Engineer: The surface our nanobody covers is a mostly helical patch, with a few loop residues, on a four helix bundle protein from Bacteroidales.

The target is: MVAIKQGERQAEKQDERQAEKQGGKQGERQGEKKVLGDTTDWHDLYFYQKADAVYQLTFVFCQRFLPPYGDRTLDQMVQAARSGKQNIVEGIEDGKTSTEMELKLLNVARSSLQELREDYHDFLHTRGLCLWDKQHPRYDKMLTFCRSHNTFEYYAPMKEKWNAEEFCNTMITLCHLTDRMMCKYLDFLQKQFVEQGGIKERMYAARTGYRQEQDRLLATLKAENQALRAENNALKAEIEVLKQERE

The starting nanobody is: DVQLVESGGGSVQAGGSLRLSCAASGKTFIIVAMGWFRQAPGKEREGVAAGLRNGGTTYYADSVKGRFTVSLDNAENTVYLQMNSLKPEDTALYYCAAEVYFSFETFSPESYDYWGQGTQVTVSS

Predicted complex (target, then binder):
Amino acid sequence: MVAIKQGERQAEKQDERQAEKQGGKQGERQGEKKVLGDTTDWHDLYFYQKADAVYQLTFVFCQRFLPPYGDRTLDQMVQAARSGKQNIVEGIEDGKTSTEMELKLLNVARSSLQELREDYHDFLHTRGLCLWDKQHPRYDKMLTFCRSHNTFEYYAPMKEKWNAEEFCNTMITLCHLTDRMMCKYLDFLQKQFVEQGGIKERMYAARTGYRQEQDRLLATLKAENQALRAENNALKAEIEVLKQERE
Amino acid sequence: DVQLVESGGGSVQAGGSLRLSCAASGKTFIIVAMGWFRQAPGKEREGVAAGLRNGGTTYYADSVKGRFTVSLDNAENTVYLQMNSLKPEDTALYYCAAEVYFSFETFSPESYDYWGQGTQVTVSS
């Protein structure tokens, strides 16, 4: 079992525990293993599981509530959800050798999820539907359920029963929770990166650094060679011009 | 699939306390919420207290807030109802219920999928 440590929001201790299990097992209680490990399975990350559920549910939402063919909004929403999920996968895979790349790709994933969250918000707004907040009688139960349930299977029984307002509010909540979980995971990774001086990068570089230095030198020499060849050709052309002027 | 067994009912004088328990067995991993309902003679069944299994959030009917406390033991799949400062109006048959399919409603009997047999609570003047 692997979890993210997410103890930074005082009013949301339960959300913190779910994210901490992902990040804590992966970041602290599991984070020791992430610094040196290439065994992190992104399928086990709760924020990945939520992002995957968001993707599948967005497909259902679009099928149920948007025009069935040729709808630009449908294409945009599905693409944002897919990009959020895929950038998590890429970030975790690249994170096996570079914490810096993991940070970058996960932030791209967060941006896609925020775009999707805004699309759901816009759907509510343009149709006069209510965005739920803490005062709404259904808010606490929805939020608690979303915090506690990460995979699509928990949502699948309800996906055809929800009306548009219920669906959008659930999706906005899931996007928010996924982002919060990712944010705490990124905070943990960033602290480790600073404190440990990029230990993954250093250890990986130690094994591959000779090759990388040789590749860099080769690239530099090729660029210099190309520049010198271009200069030589230009000089040859100038010499031919000058020769023609004497004759 | 899920079986619920209540215990702890009985008779007490007004001002007294009782603690109800309800143990769930079977496919308990599918339970989303557990709660307590009650039905007095001649009245409709009403929600009393409920809690989400893994969320920690608890809900109470206005008539019992401050007097009753619901708690869930996820490891033992058991929900408890601590009833303090009991009043004759609390006399009813108390039912344990489990929600398997998530519902946005908290105290709608229709959203609870499994029910116990009920345990009688009688509060005398």
């Amino acid at each position: 079992m692997v979890a993210i440590k997410q103890g930074e929001r005082q009013a949301e201790k339960q959300d913190e525990r779910q994210a901490e299990k992902q990040g804590g097992k992966q970041g602290e209680r599991q984070g020791e293993k992430k610094v040196l490990g290439d065994t992190t399975d992104w399928h086990d990350l709760y924020f990945y599981q939520k992002a995957d559920a968001v993707y599948q549910l967005t497909f259902v939402f679009c099928q149920r509530f948007l025009p069935p063919y040729g709808d630009r909004t449908l294409d945009q929403m599905v693409q944002a959800a897919r990009s959020g999920k895929q950038n998590i996968v890429e970030g975790i895979e690249d994170g096996k050798t570079s914490t810096e790349m993991e940070l970058k790709l996960l932030n791209v994933a967060r941006s896609s999820l925020q775009e999707l969250r805004e699309d759901y918000h816009d759907f509510l707004h343009t149709r006069g539907l209510c965005l739920w907040d803490k005062q709404h009688p259904r808010y606490d139960k929805m939020l608690t359920f979303c915090r506690s349930h990460n995979t699509f299977e928990y949502y699948a029984p309800m996906k055809e029963k929800w009306n548009a307002e219920e669906f959008c509010n659930t999706m906005i909540t899931l996007c928010h929770l996924t982002d919060r979980m990712m944010c705490k995971y990124l905070d943990f990774l960033q602290k480790q990166f600073v404190e440990q001086g990029g230990i993954k990068e250093r250890m990986y570089a130690a094994r591959t650094g000779y090759r990388q230095e040789q590749d860099r030198l080769l690239a530099t020499l090729k660029a210099e060679n190309q520049a010198l060849r271009a200069e030589n050709n230009a000089l040859k052309a100038e010499i031919e011009v000058l020769k023609q002027e004497r004759e | 699939d899920v079986q619920l067994v209540e215990s702890g009912g009985g008779s007490v004088q007004a001002g007294g306390s009782l603690r109800l328990s309800c143990a769930a067995s079977g496919k308990t991993f599918i339970i989303v919420a557990m709660g307590w309902f009650r039905q007095a003679p001649g009245k409709e069944r009403e929600g009393v207290a409920a809690g989400l299994r893994n969320g920690g959030t608890t809900y109470y009917a206005d008539s019992v807030k401050g007097r009753f406390t619901v708690s869930l033991d996820n490891a033992e799949n058991t929900v408890y109802l601590q009833m303090n400062s009991l009043k004759p109006e609390d006399t009813a048959l108390y039912y344990c219920a489990a929600e398997v399919y998530f519902s946005f409603e908290t105290f709608s009997p229709e959203s609870y999928d499994y029910w116990g047999q009920g345990t009688q609570v009688t509060v005398s003047s």

How do they meet?

Analyst: CDR3 lies against a hydrophobic stretch of the target, including W132, M142, F145, M158 and W162, and pairs with the charged R138 and K141. CDR2 sits by D140 and T144, and CDR1 touches F145. Numbering is sequential along each chain, not an antibody scheme, and every residue we name above 125 is the target's. All structures and changes in binding are computed, and none is confirmed by measurement.

Engineer: In CDR2, N54 grazes S148. In CDR3, E105 makes a salt bridge with R138 and a backbone hydrogen bond to K141. Does N54E+E105T favour binding or disfavour it?

Analyst: It is predicted to disfavour it strongly. No reliable pose emerges, so the new contacts are unknown. Threonine cannot pair charges with R138, a plausible cost, though N54E may contribute.

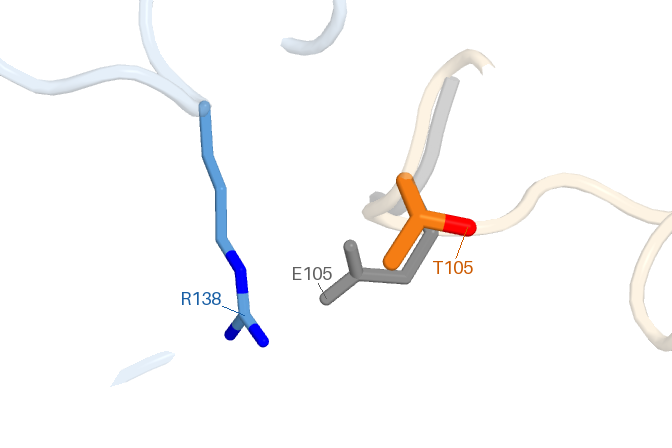
E105T laid onto the earlier pose beside target R138, with the old side chain gray, the new one orange and target residues blue. The close-ups each come from a single predicted structure, whose polar contacts are dashed; the text follows the consensus of the predictions, so the two can differ.

Engineer: F102 in CDR3 rests against K141, F145 and M158. True or false: compared with the starting design, N54L+F102W changes binding very little.

Analyst: False; predicted binding deteriorates sharply, with no trustworthy placement. Tryptophan may be too bulky for the phenylalanine's space, but its effect cannot be separated from N54L.

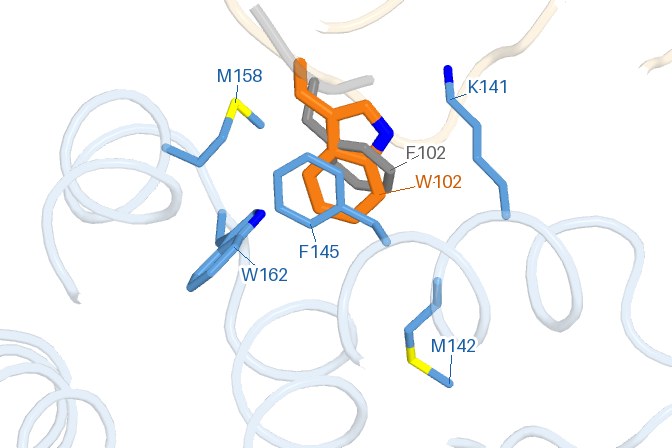
F102W with target K141, M142, F145, M158 and W162.

Engineer: T57 in CDR2 hydrogen bonds to T144. In CDR3, Y101 leans on P157, and F104 nestles among W132, R138, M142, W162 and E166. Would T57S+Y101G+F104H be expected to raise or lower binding?

Analyst: Lower it, most likely by a lot. The modelled complex is too uncertain to read. Glycine removes a side chain and histidine makes a largely hydrophobic contact more polar, so lost CDR3 packing is a reasonable guess.

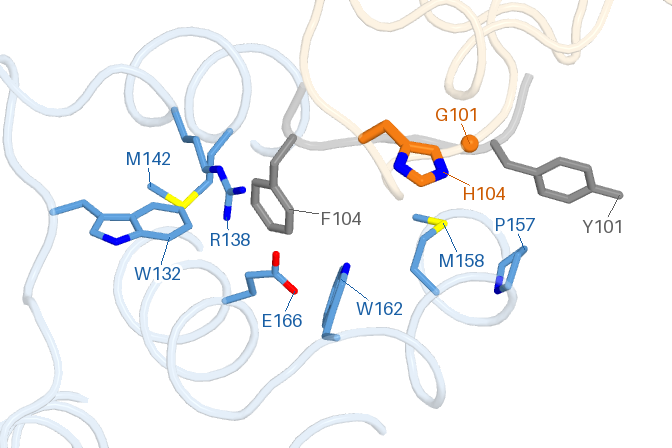
F104H and Y101G laid onto the earlier pose, near target W132, M142, P157 and W162.

Engineer: Y59 in CDR2 lies against D140 and K141 and hydrogen bonds to the K141 backbone. If the starting design acquires Y59L+F102S, also replacing the ring beside F145 and M158, which way does binding move?

Analyst: Steeply downward in the prediction, without a dependable pose. Leucine lacks tyrosine's hydroxyl, and serine offers little to hydrophobic neighbours. Either loss could matter.

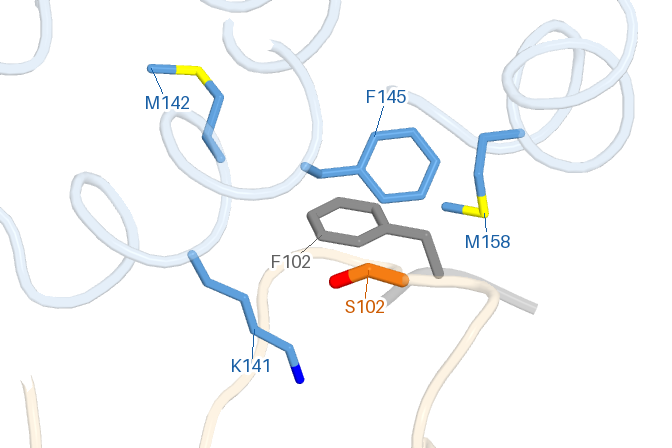
F102S with target K141, M142, F145 and M158.

Engineer: Y101G+E105T changes the residues that meet P157 and R138. Does it favour binding or disfavour it?

Analyst: It heavily disfavours computed binding, and no clear arrangement appears. These substitutions are damaging as a pair even without their earlier partners, perhaps because the loop loses a charge pair and some packing while becoming more flexible.

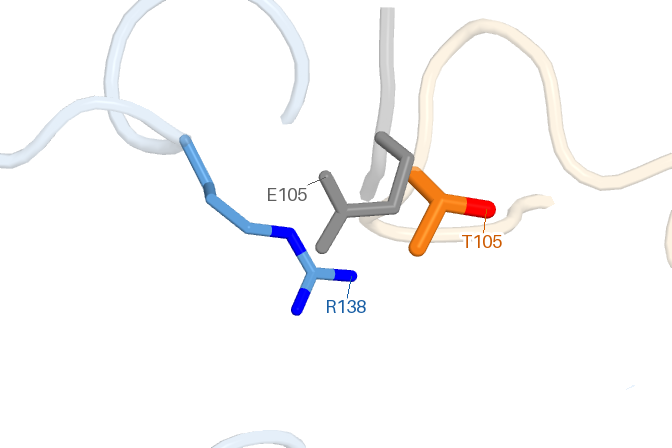
E105T beside target R138.

Engineer: I30 in CDR1 has no consistent target contact, while T57 bonds to T144 and E105 to R138 and K141. True or false: I30S+T57S+E105D changes binding very little.

Analyst: False; predicted binding improves greatly, and this variant becomes the current lead. S57 hydrogen bonds to both D140 and T144, and Y59 gains a hydrogen bond to D140. D105 keeps the R138 salt bridge, though not the backbone bond to K141. Shorter side chains of similar chemistry may let the loops settle better, but no single substitution can take the credit.

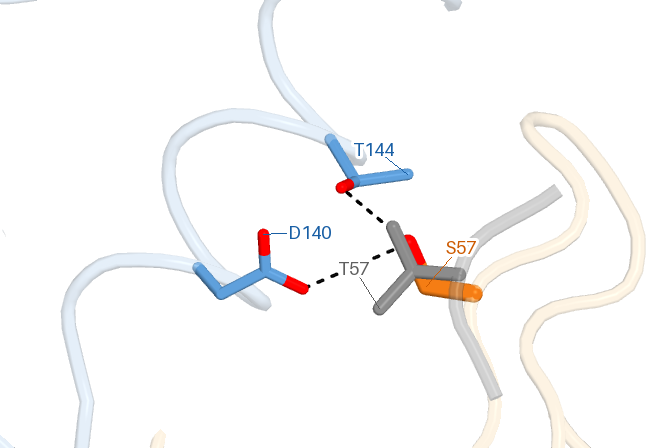
T57S with target D140 and T144.

Engineer: S103 in CDR3 has a backbone hydrogen bond to K141, F104 sits by W132 and W162, and D105 pairs with R138. Relative to the current lead, would S103K+F104S+D105S raise or lower binding?

Analyst: It is expected to lower it severely, leaving no credible pose. Likely reasons are the loss of both ring and acid, and a new positive charge near K141 and R138.

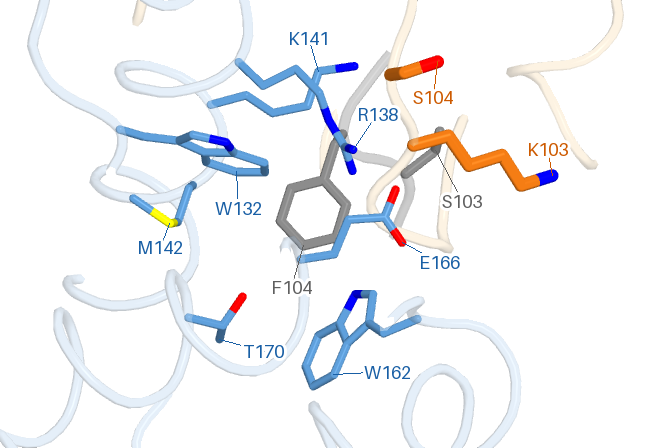
F104S and S103K with target W132, R138, K141, M142 and W162.

Engineer: E99 in CDR3 forms a salt bridge with K141. Suppose the current lead acquires S57L+E99Q+F104N, also changing the serine bonded to D140 and T144 and the ring by W132. Where does binding go?

Analyst: Far downward, by prediction, and the contacts cannot be assigned. Each substitution could be a mismatch: leucine has no hydroxyl, glutamine no charge, and asparagine little hydrophobic surface.

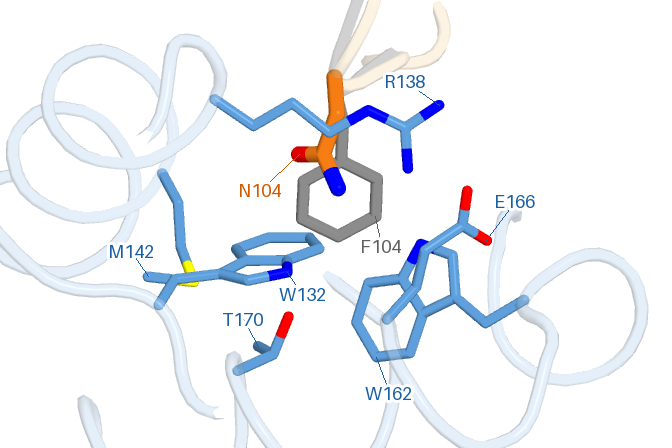
F104N laid onto the earlier pose, among target W132, R138, M142, W162 and E166.

Engineer: With S57 bonding to D140 and T144, and Y101 resting on P157, does S57N+Y101L favour binding or disfavour it?

Analyst: It favours modelled binding, and both substitutions join the current lead. L101 reaches M158 as well as P157, while N57 only brushes D140 and T144. Leucine's fit against two nonpolar residues may outweigh the lost hydrogen bonds, although neither change is isolated.

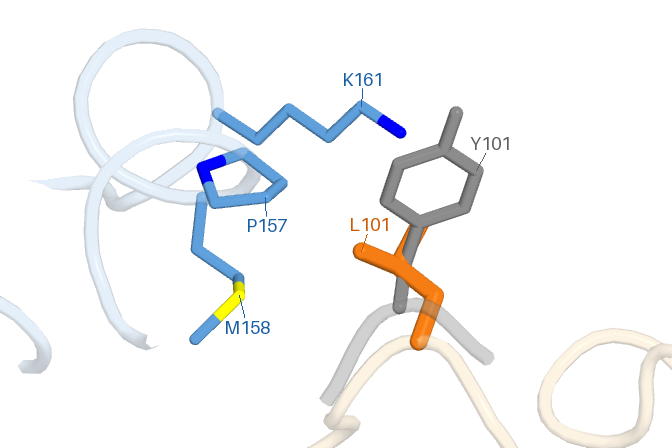
Y101L with target P157, M158 and K161.

Engineer: Now N54 rests on S148, Y59 only skims D140 and K141, and S103 keeps its backbone bond to K141. True or false: N54Y+Y59P+S103W changes binding very little.

Analyst: False; computed binding deteriorates drastically, with no convincing placement. Proline could distort the strand at 59, and the large rings could crowd the interface.

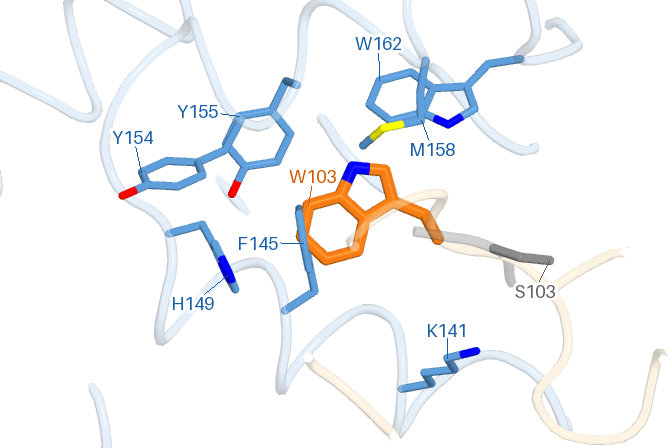
S103W laid onto the earlier pose, near target K141, F145, M158 and W162.

Engineer: F102 presses against K141, M142, F145 and M158, while Y59 has just that light contact with D140 and K141. Would Y59F+F102M raise or lower binding?

Analyst: Lower it greatly, the prediction says, and no pose is reliable. Both substitutions stay hydrophobic, so that property alone seems insufficient. The flat ring at 102, the hydroxyl at 59, or both may be needed.

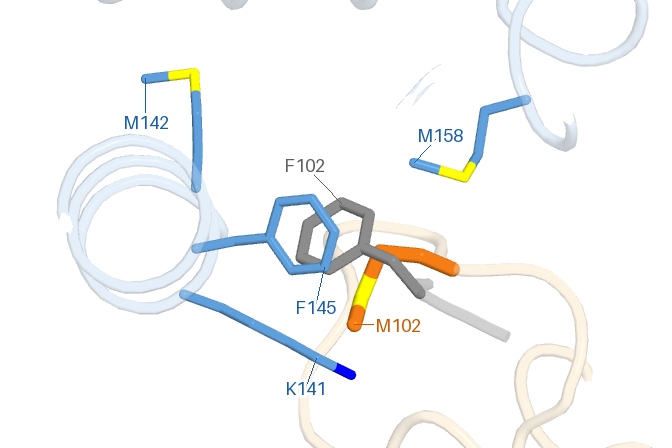
F102M with target K141, M142, F145 and M158.

Engineer: F104 still sits among W132, M142 and W162. D105 pairs with R138 and now has a backbone bond to K141, which neighbouring T106 grazes. If the current lead acquires F104L+D105T+T106W, which way does binding move?

Analyst: A long way down in the model, with the pose unresolved. Leucine may underfill the ring's site, threonine gives up the salt bridge, and tryptophan may not fit beside K141.

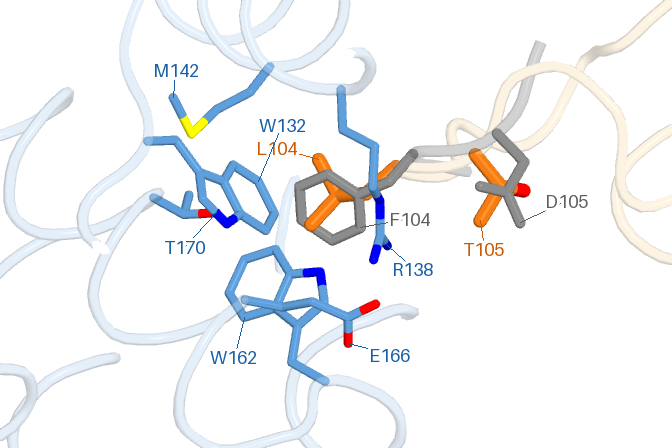
F104L and D105T with target W132, R138, M142, W162 and E166.

Engineer: E99 and S103 both hold K141, by a salt bridge and a backbone hydrogen bond respectively. Does E99S+S103T favour binding or disfavour it?

Analyst: It is predicted to disfavour it strongly, yielding no dependable complex. Removing the lysine's acidic partner is a plausible cause, though threonine's branching could also disturb the loop.

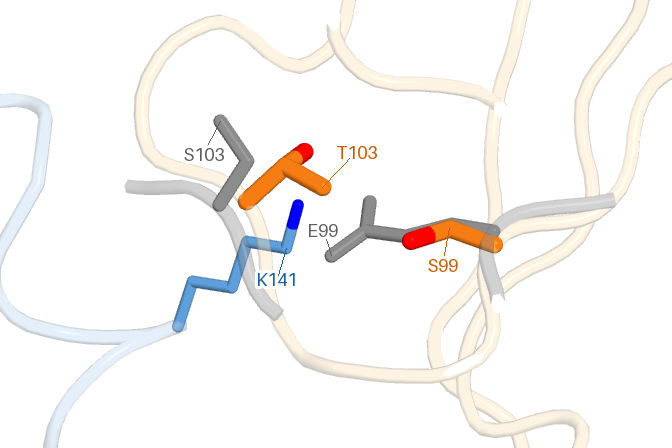
S103T and E99S laid onto the earlier pose, beside target K141.

Engineer: L101 lies against P157 and M158, and S103 bonds to K141. True or false: compared with the current lead, L101F+S103N changes binding very little.

Analyst: False; predicted binding deteriorates, so the current lead stands. N103 keeps the backbone bond, but F101 loses M158 and scarcely reaches P157. A rigid ring may suit this spot less well than leucine, although asparagine could carry its own cost.

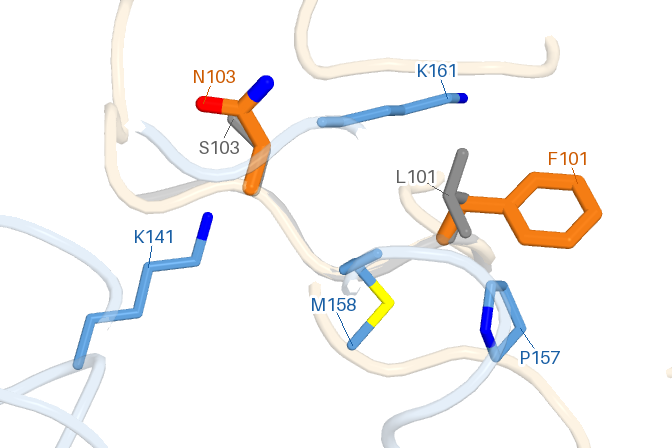
L101F and S103N with target K141, P157, M158 and K161.

Engineer: V32 in CDR1 contacts F145, and N54 contacts S148. Would V32F+N54I be expected to raise or lower binding?

Analyst: Raise it, according to the prediction, and both substitutions are kept. F32 retains F145 and adds K141, T144 and H149, while I54 stays against S148. The larger ring probably covers surface that valine cannot reach, though isoleucine may help too.

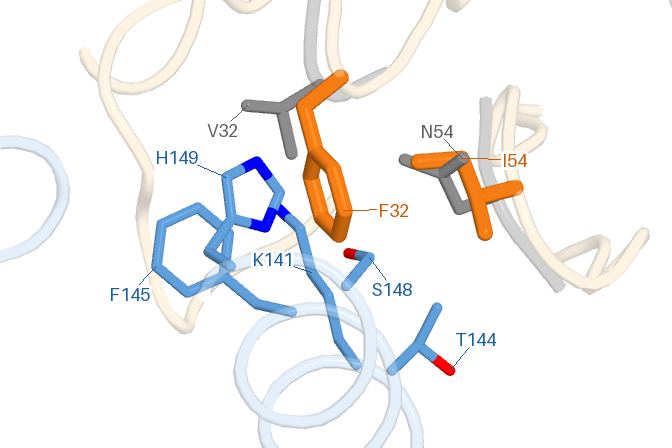
V32F and N54I with target K141, T144, F145, S148 and H149.

Engineer: Which design is best overall?

Analyst: That one, carrying I30S+V32F+N54I+T57N+Y101L+E105D relative to the start. Its predicted binding is far better, and its interface is modelled with confidence.

Its sequence is: DVQLVESGGGSVQAGGSLRLSCAASGKTFSIFAMGWFRQAPGKEREGVAAGLRIGGNTYYADSVKGRFTVSLDNAENTVYLQMNSLKPEDTALYYCAAEVLFSFDTFSPESYDYWGQGTQVTVSS

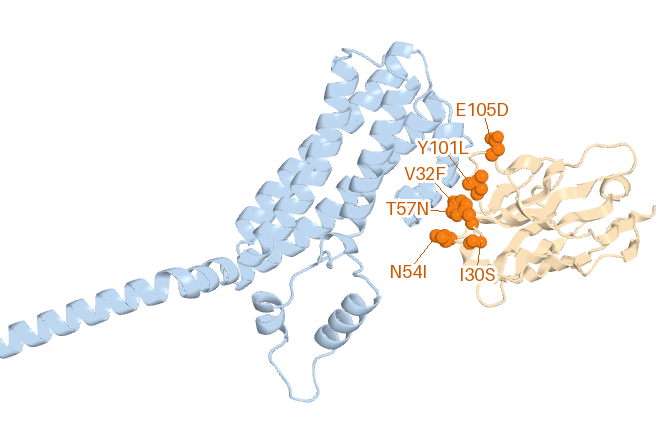
The whole final complex, with the target pale blue, the binder pale orange and side chains that differ from the start as orange spheres.

Engineer: What does this target want from a binder?

Analyst: The predictions favour a hydrophobic CDR3 centre flanked by acids. Binder F102 covers M142, F145 and M158, and F104 sits among W132, M142 and W162. E99 pairs with K141 and D105 with R138, while a small serine at 103 bonds to K141 through the backbone.

Around that centre, they favour leucine at 101 against P157 and M158, and phenylalanine at 32 over F145 and H149, with isoleucine accommodated at 54. Polar groups suit 57 and 59, where asparagine and tyrosine both hydrogen bond to D140 in the final model.

They argue against replacing the rings at 102 and 104, neutralising 99 or 105, enlarging 103, putting glycine at 101 or giving up tyrosine at 59. Every variant combines substitutions, so these preferences for individual positions remain inferences.